Client: An arginine stands out at this site on a Cellvibrionaceae acylphosphatase, just past a glycine-rich loop. The target sequence is: MEIKKGWVSGRVQGVGFRYFTQQTAESLGLEGYAKNLSDGRVEVLLSGPSSRITEAQQALTLGPELARVSSVEWMDVDAESAMAGFRIL

The starting minibinder is: MEELKERLREFAEEARELLEEYAKKYKIYFKEESDSSFMMKSSDPDFAKELKFLLYDFVDDLGPDDKSKFKIEEIEEGSGIYGFRLKIR

Folding the sequences together gives this model.
């Protein structure tokens, strides 16, 4: 079980990216959130098995068709309070 | 009610602008059916998922009070054209 936090840059707000991320995470049994930031990025938290997180990270590099992902940065985070499900913020 | 109609009209305008470059390739059809109903569909069923992502991303961004006042209807015509209708209840 790992927790990764990421920041997605590009044309990623208003293009269905958070919903795409939620669908991806739920299909992989991951928990976390996708949050629009005021600077135009999307912040993503993925919690679950590391192999599933890796699959989700690969999908987010591409994003949905309407998105234009220019970069994604990831960091490991320490275990924190459990979060139920996957939220859009 | 007038605020919700404004939110819908703004979404419809933004969706048209975002999807303009994709409209010919994916044969996207837009229709403002009324001041309380907006519809979009594509003759490409694989691209219809992008319309779903976009529409649900908008609805999730509304907050719980406004979210409950919109309804999303799936449009299925034979085996080909797919789309979605966003309506004020």
């Amino acid at each position: 079980m790992e927790i990764k936090k990421g920041w997605v840059s590009g044309r990623v707000q208003g293009v269905g990216f958070r919903y795409f991320t939620q669908q991806t995470a739920e299909s992989l049994g991951l928990e976390g959130y996708a949050k629009n930031l005021s600077d135009g990025r999307v912040e993503v938290l993925l919690s679950g098995p590391s192999s599933r997180i890796t699959e989700a990270q690969q999908a987010l590099t591409l994003g949905p068709e309407l998105a234009r992902v220019s970069s994604v940065e990831w960091m490991d985070v320490d275990a924190e309070s459990a979060m139920a499900g996957f939220r859009i913020l | 009610m007038e605020e919700l109609k404004e939110r819908l009209r703004e979404f419809a305008e933004e969706a048209r602008e975002l999807l303009e470059e994709y409209a010919k390739k994916y044969k996207i059809y837009f229709k403002e059916e009324s001041d309380s109903s907006f519809m979009m569909k594509s003759s490409d069923p694989d691209f219809a998922k992008e319309l779903k992502f976009l529409l649900y991303d908008f609805v999730d961004d509304l907050g719980p009070d406004d979210k409950s006042k919109f309804k999303i209807e799936e449009i299925e015509e034979g085996s080909g054209i797919y789309g979605f209708r966003l309506k004020i209840r």

Consultant: That is the target's R18, which faces the binder's second helix. All structures and binding effects here are predictions, not experimental results. Each step substitutes binder residues in the template, meaning the best design so far.

Client: The first step is F47->E and D57->S, in helix 2. F47 rests against target E65 and L66, while D57 bridges to target R18 and hydrogen-bonds to the G16 backbone.

Consultant: Computed binding goes down, and no reliable pose emerges. Serine cannot form a salt bridge, and the new glutamate may repel target E65.

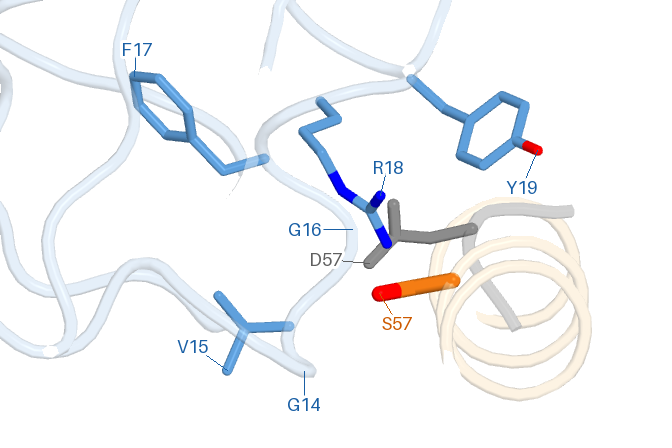
D57->S near target G16 and R18, with the old side chain gray, the new one orange and target residues blue. Only one of the repeated predictions is pictured each time, with dashes for its possible hydrogen bonds; the text counts only contacts that most of the models share.

Client: What about L18->I with D57->N? L18, in helix 1, touches target R11 and V15; D57 pairs with target R18.

Consultant: The variant is predicted to bind far worse, with its placement uncertain. Asparagine keeps aspartate's shape but not its charge, which may matter beside an arginine, though isoleucine could share the blame.

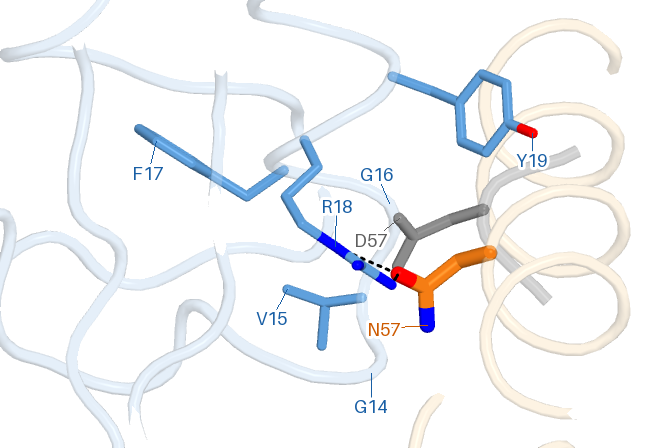
D57->N beside target G14 through Y19.

Client: Next come E50->F, F53->L and D61->L, all in helix 2. E50 lies along target P64, E65 and L66, F53 covers target G16, Y19, F20 and P64, and D61 bridges to target R18.

Consultant: These are expected to hurt badly. The model cannot settle on a complex, perhaps because a backbone hydrogen bond, an aromatic surface and a salt bridge disappear together.

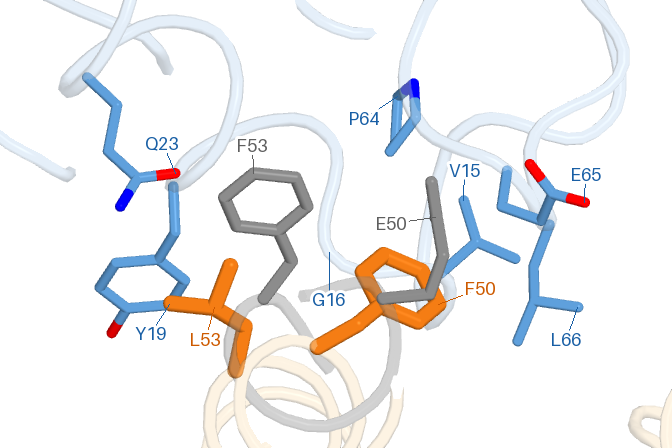
F53->L and E50->F near target Y19, P64 and E65.

Client: And Y22->M, E50->R and D57->E? Y22, in helix 1, hydrogen-bonds to target R11 and R68. E50 bonds to the target's E65 backbone, and D57 to its G16 backbone.

Consultant: Computed binding goes down. E57 keeps the bridge to target R18 and bonds to the backbone from G16 to R18, and M22 touches target E65 and L66. R50 only grazes target E65, so the cost may lie there.

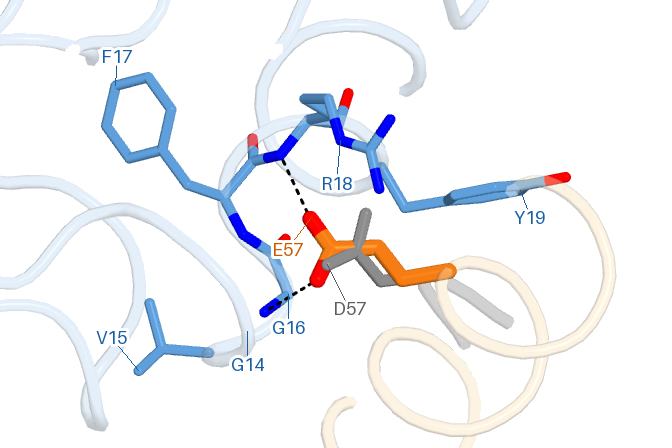
D57->E beside target G16, F17 and R18.

Client: Suppose we take L19->I, Y56->F and D57->P. L19 in helix 1 meets target L66, Y56 in helix 2 meets target Y19, and D57 holds target R18.

Consultant: That design is predicted to bind much worse and has no trustworthy pose. Proline removes the charge and could distort the helix, making it a plausible culprit.

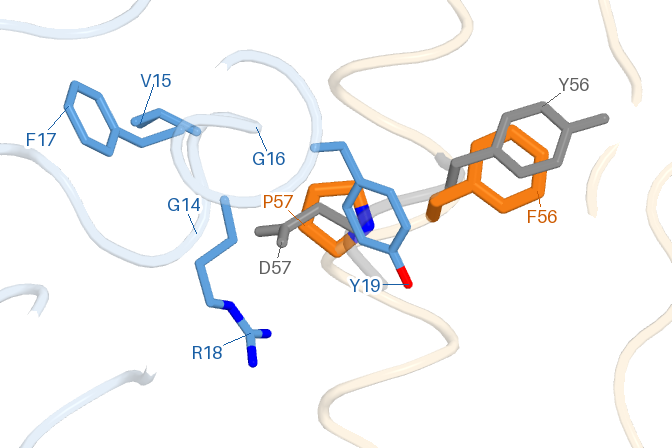
D57->P and Y56->F near target R18 and Y19.

Client: What of F53->W, D57->L and D60->W? F53 sits against target Y19 and F20, D57 against R18, and D60, further along helix 2, against I88.

Consultant: Computed binding goes down sharply, and the docking is unresolved. Leucine offers nothing to the target's arginine or backbone amides, and the tryptophans may crowd the interface.

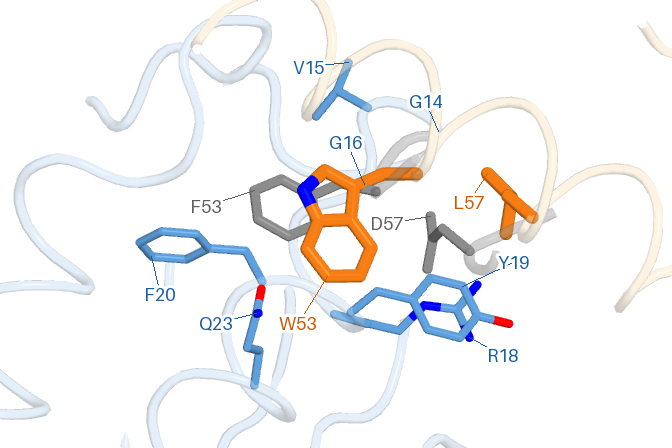
D57->L and F53->W near target R18, Y19 and F20.

Client: Then there is L19->T with L54->P. L19 contacts target L66, and L54, in helix 2, contacts target V15.

Consultant: The pair is expected to hurt. P54 touches target V15 and L66, but T19 has no lasting contact, and binder E50 leaves target P64. Helix strain from proline or the polarity of threonine could be responsible.

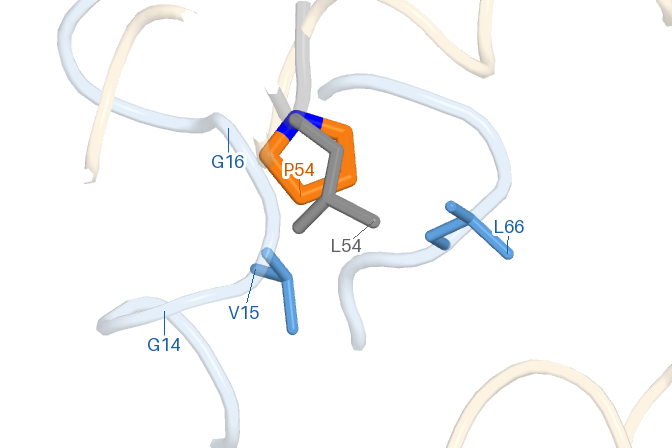
L54->P near target V15 and L66.

Client: How about E50->R and L54->E, where the old residues meet the target's P64 to L66 stretch and its V15, respectively?

Consultant: The design is predicted to bind far worse, without a dependable pose. Arginine may again fit poorly at 50, and glutamate puts an acid against the target's nonpolar V15.

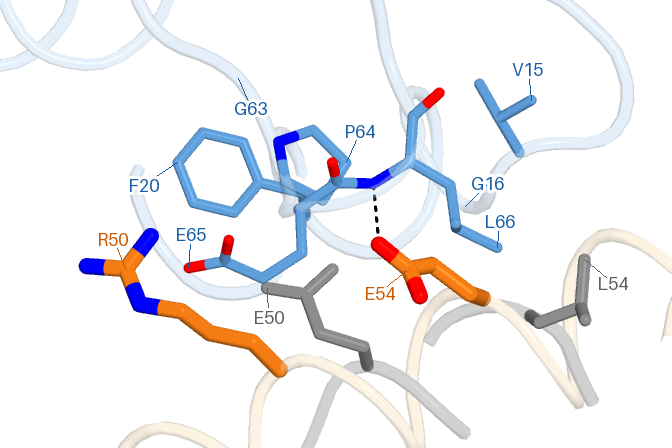
L54->E and E50->R near target V15, E65 and L66.

Client: Consider L18->E, Y26->F and F53->L. L18 touches target R11 and V15, Y26 in a loop hydrogen-bonds to target E65, and F53 lies against target Y19 and F20.

Consultant: Computed binding goes down steeply, leaving the arrangement unclear. Losing Y26's hydroxyl, charging a hydrophobic position and removing F53's ring could each contribute.

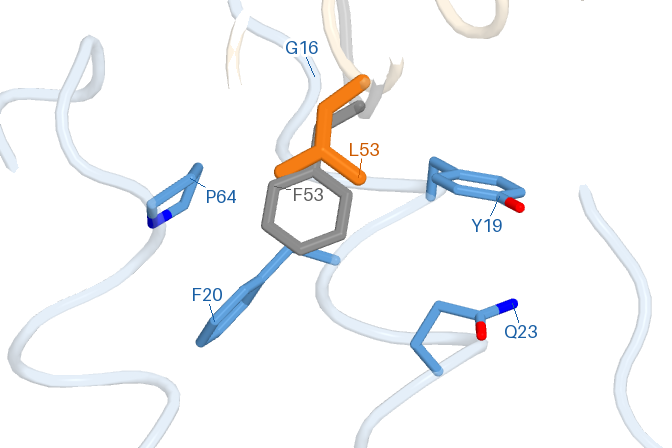
F53->L near target Y19, F20 and P64.

Client: And Y22->M, D57->N and D61->I? Y22 bonds to target R11 and R68, and both aspartates bridge to target R18.

Consultant: Together they are expected to hurt greatly. No convincing complex forms, possibly because target R18 loses its acidic partners.

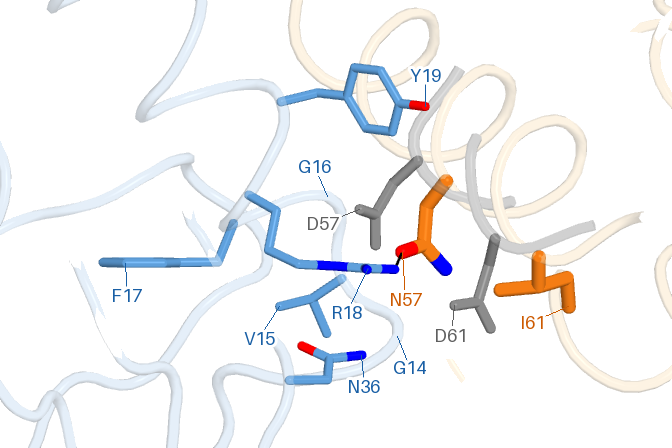
D57->N and D61->I near target R18 and N36.

Client: Next is L19->V with D46->K. L19 touches target L66; D46, in helix 2, has no regular partner.

Consultant: Computed binding goes up, and this becomes the template. V19 only brushes target L66, and K46 makes no stable contact. Binder L18 now reaches target L66, and K49 and F53 reach target Q23, while Y22 loses its bond to target R11. The helices may settle differently, but neither substitution can be credited alone.

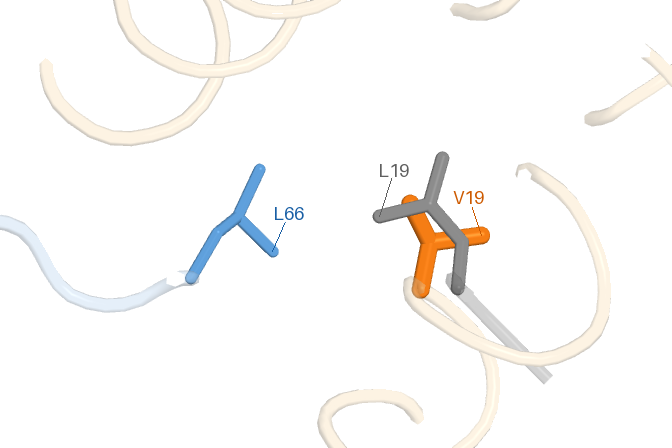
L19->V near target L66.

Client: What about F47->L and F53->L? F47 meets target E65 and L66, and F53 now spans target G16, Y19, F20 and Q23.

Consultant: It is predicted to bind much worse, with no credible pose. Leucine is still hydrophobic, so ring size or flatness probably matters at one or both positions.

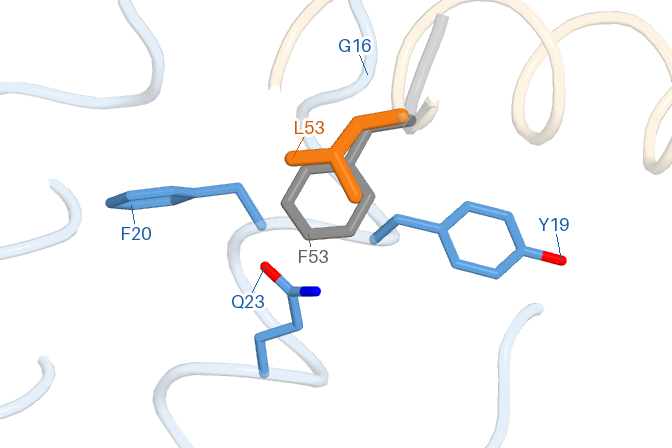
F53->L near target G16, Y19, F20 and Q23.

Client: Take K25->N and E50->N. K25, in helix 1, skims target E65; E50 touches target P64 and bonds to the backbone of E65 and L66.

Consultant: These are expected to hurt. N25 loses contact, and N50 keeps the bond to target E65 but loses P64 and the L66 bond. Asparagine may be too short.

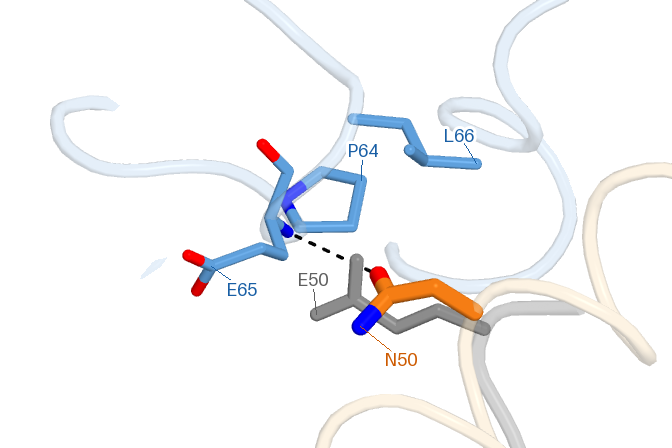
E50->N beside target P64, E65 and L66.

Client: And L18->F, E21->K and F53->K? L18 contacts target V15 and L66, E21 in helix 1 bridges to target R11 and R68, and F53 abuts target Y19 and F20.

Consultant: Computed binding goes down a long way, and the pose is uncertain. Plausibly K21 repels the arginines, while K53 suits an aromatic patch less well than phenylalanine.

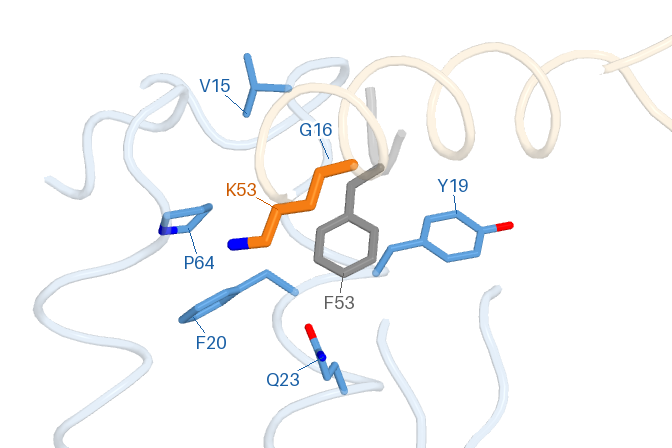
F53->K near target Y19 and F20, with the variant laid onto the earlier design's pose.

Client: Then M1->S and Y22->K. M1, at the chain's tip, has no settled contact. Y22 touches target E65 and L66, bonding to the E65 backbone and R68.

Consultant: This is predicted to bind better and becomes the template. K22 keeps the backbone bond and adds a salt bridge to target E65, while S1 stays off the interface. The charge pairing is a likely reason, though it is not isolated.

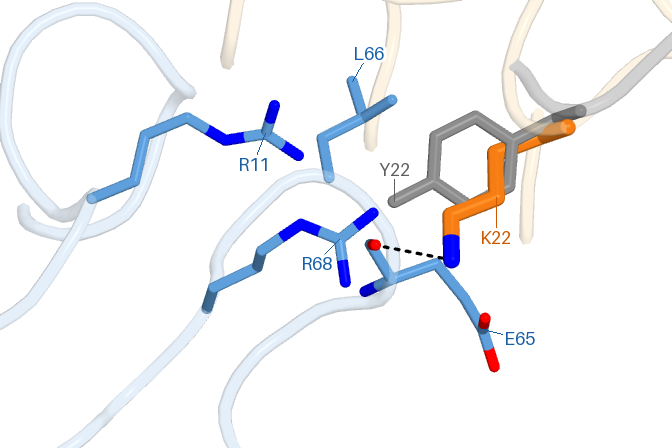
Y22->K near target R11, E65, L66 and R68.

Client: What of K52->R and F53->Y? K52, in helix 2, now has no consistent partner; F53 covers target G16, Y19, F20 and Q23.

Consultant: Computed binding goes down. Y53 keeps those neighbors and R52 gains none, but binder K22 loses its backbone bond to target E65, and L54 leaves target L66. The added hydroxyl may shift the fit.

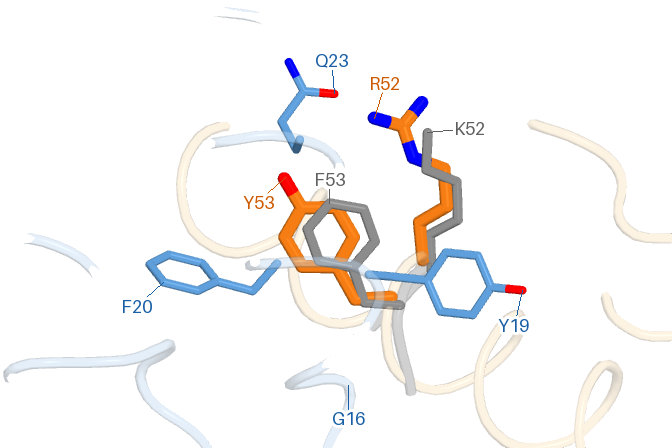
F53->Y and K52->R near target Y19, F20 and Q23.

Client: How about E50->A with F53->W? E50 bonds to the target's E65 and L66 backbone, and F53 adjoins target Y19 and F20.

Consultant: The combination is expected to hurt. W53 adds contact with target P64, but A50 merely touches target L66, and the bridges from binder E21 to target R68 and binder K22 to target E65 vanish. Alanine's lack of a hydrogen-bonding side chain probably contributes.

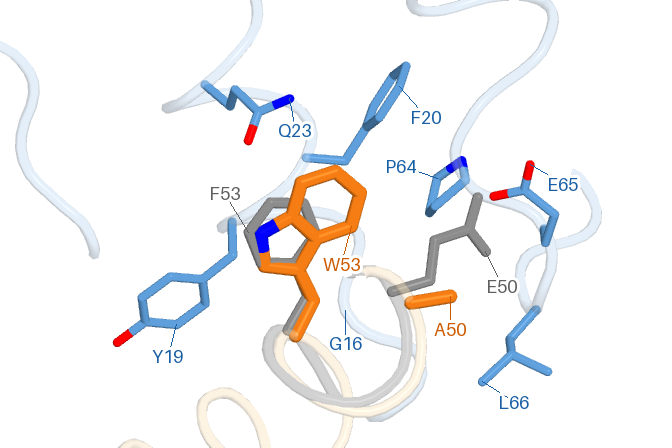
F53->W and E50->A near target F20, P64 and L66.

Client: Now K22->P, E50->Q and L54->R. K22 bridges to target E65, E50 bonds to the backbone there, and L54 contacts target V15 and L66.

Consultant: Computed binding goes up, so all are carried forward. Q50 keeps target P64 and the E65 backbone bond, R54 keeps target V15 and L66, and P22 has only glancing contact. Binder E21 loses target R68, and D61 a bond to target N36. Removing an acid beside target E65 may help, but the contacts don't explain the gain.

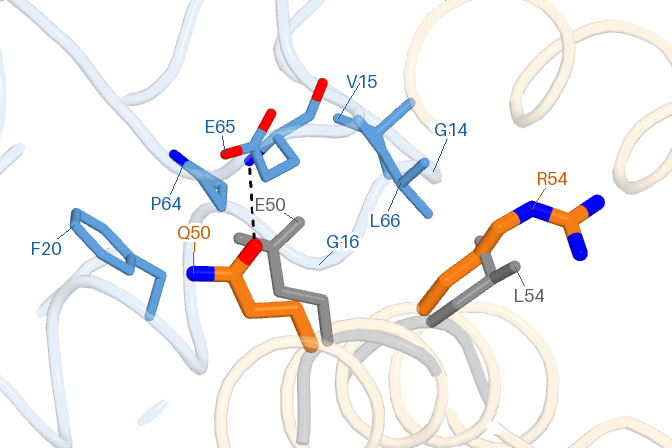
E50->Q and L54->R near target V15, P64, E65 and L66.

Client: And K52->R with D60->A? K52 has no fixed partner, while D60 now touches and hydrogen-bonds to target Y19.

Consultant: The result is predicted to bind far worse. R52 still has no partner, and A60 touches target I88 instead of Y19. Binder R54 gains a bond to the target's G14 backbone, but that apparently cannot offset the lost tyrosine bond.

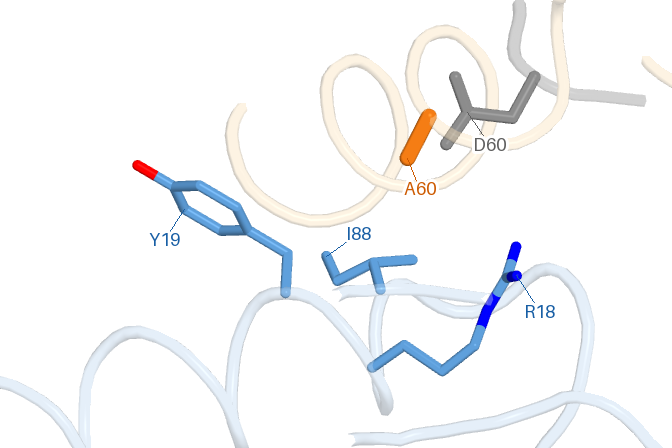
D60->A near target R18, Y19 and I88.

Client: Which design comes out best?

Consultant: The template carrying M1->S, L19->V, Y22->P, D46->K, E50->Q and L54->R. It is predicted to bind far better than the start, with a confidently modelled interface: SEELKERLREFAEEARELVEEPAKKYKIYFKEESDSSFMMKSSDPKFAKQLKFRLYDFVDDLGPDDKSKFKIEEIEEGSGIYGFRLKIR

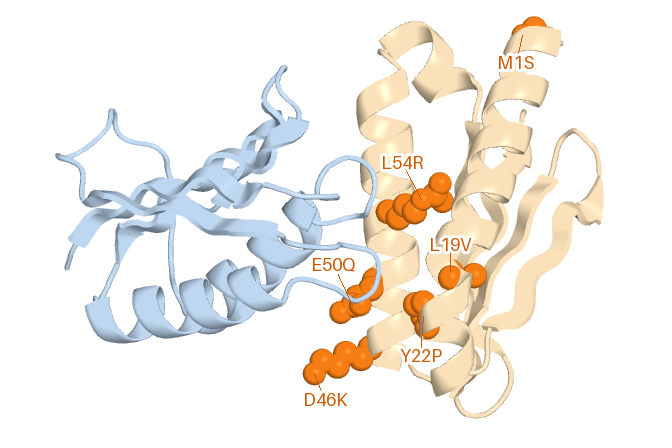
The final complex, with the target pale blue, the binder pale orange and side chains that differ from the start as orange spheres.

Client: So what does this target want from a binder?

Consultant: Every step combines substitutions, so single-position preferences are inferences. The predictions favor aspartate at binder position 57, pairing with target R18 and the loop backbone before it. They favor phenylalanine at 53 against target Y19 and F20, with Y56 and a hydrogen-bonding D60 also meeting target Y19.

Around target P64 to L66, they favor F47, glutamine or glutamate at 50 to reach the backbone, and Y26 and K25 as partners for target E65. Target V15 suits L18 and a long side chain at 54, either leucine or arginine.

Position 22 tolerates quite different residues. The predictions argue against losing the acid at 57 or 60, replacing either phenylalanine, putting short or bulky residues at 50, and placing an acid at 18 or 54.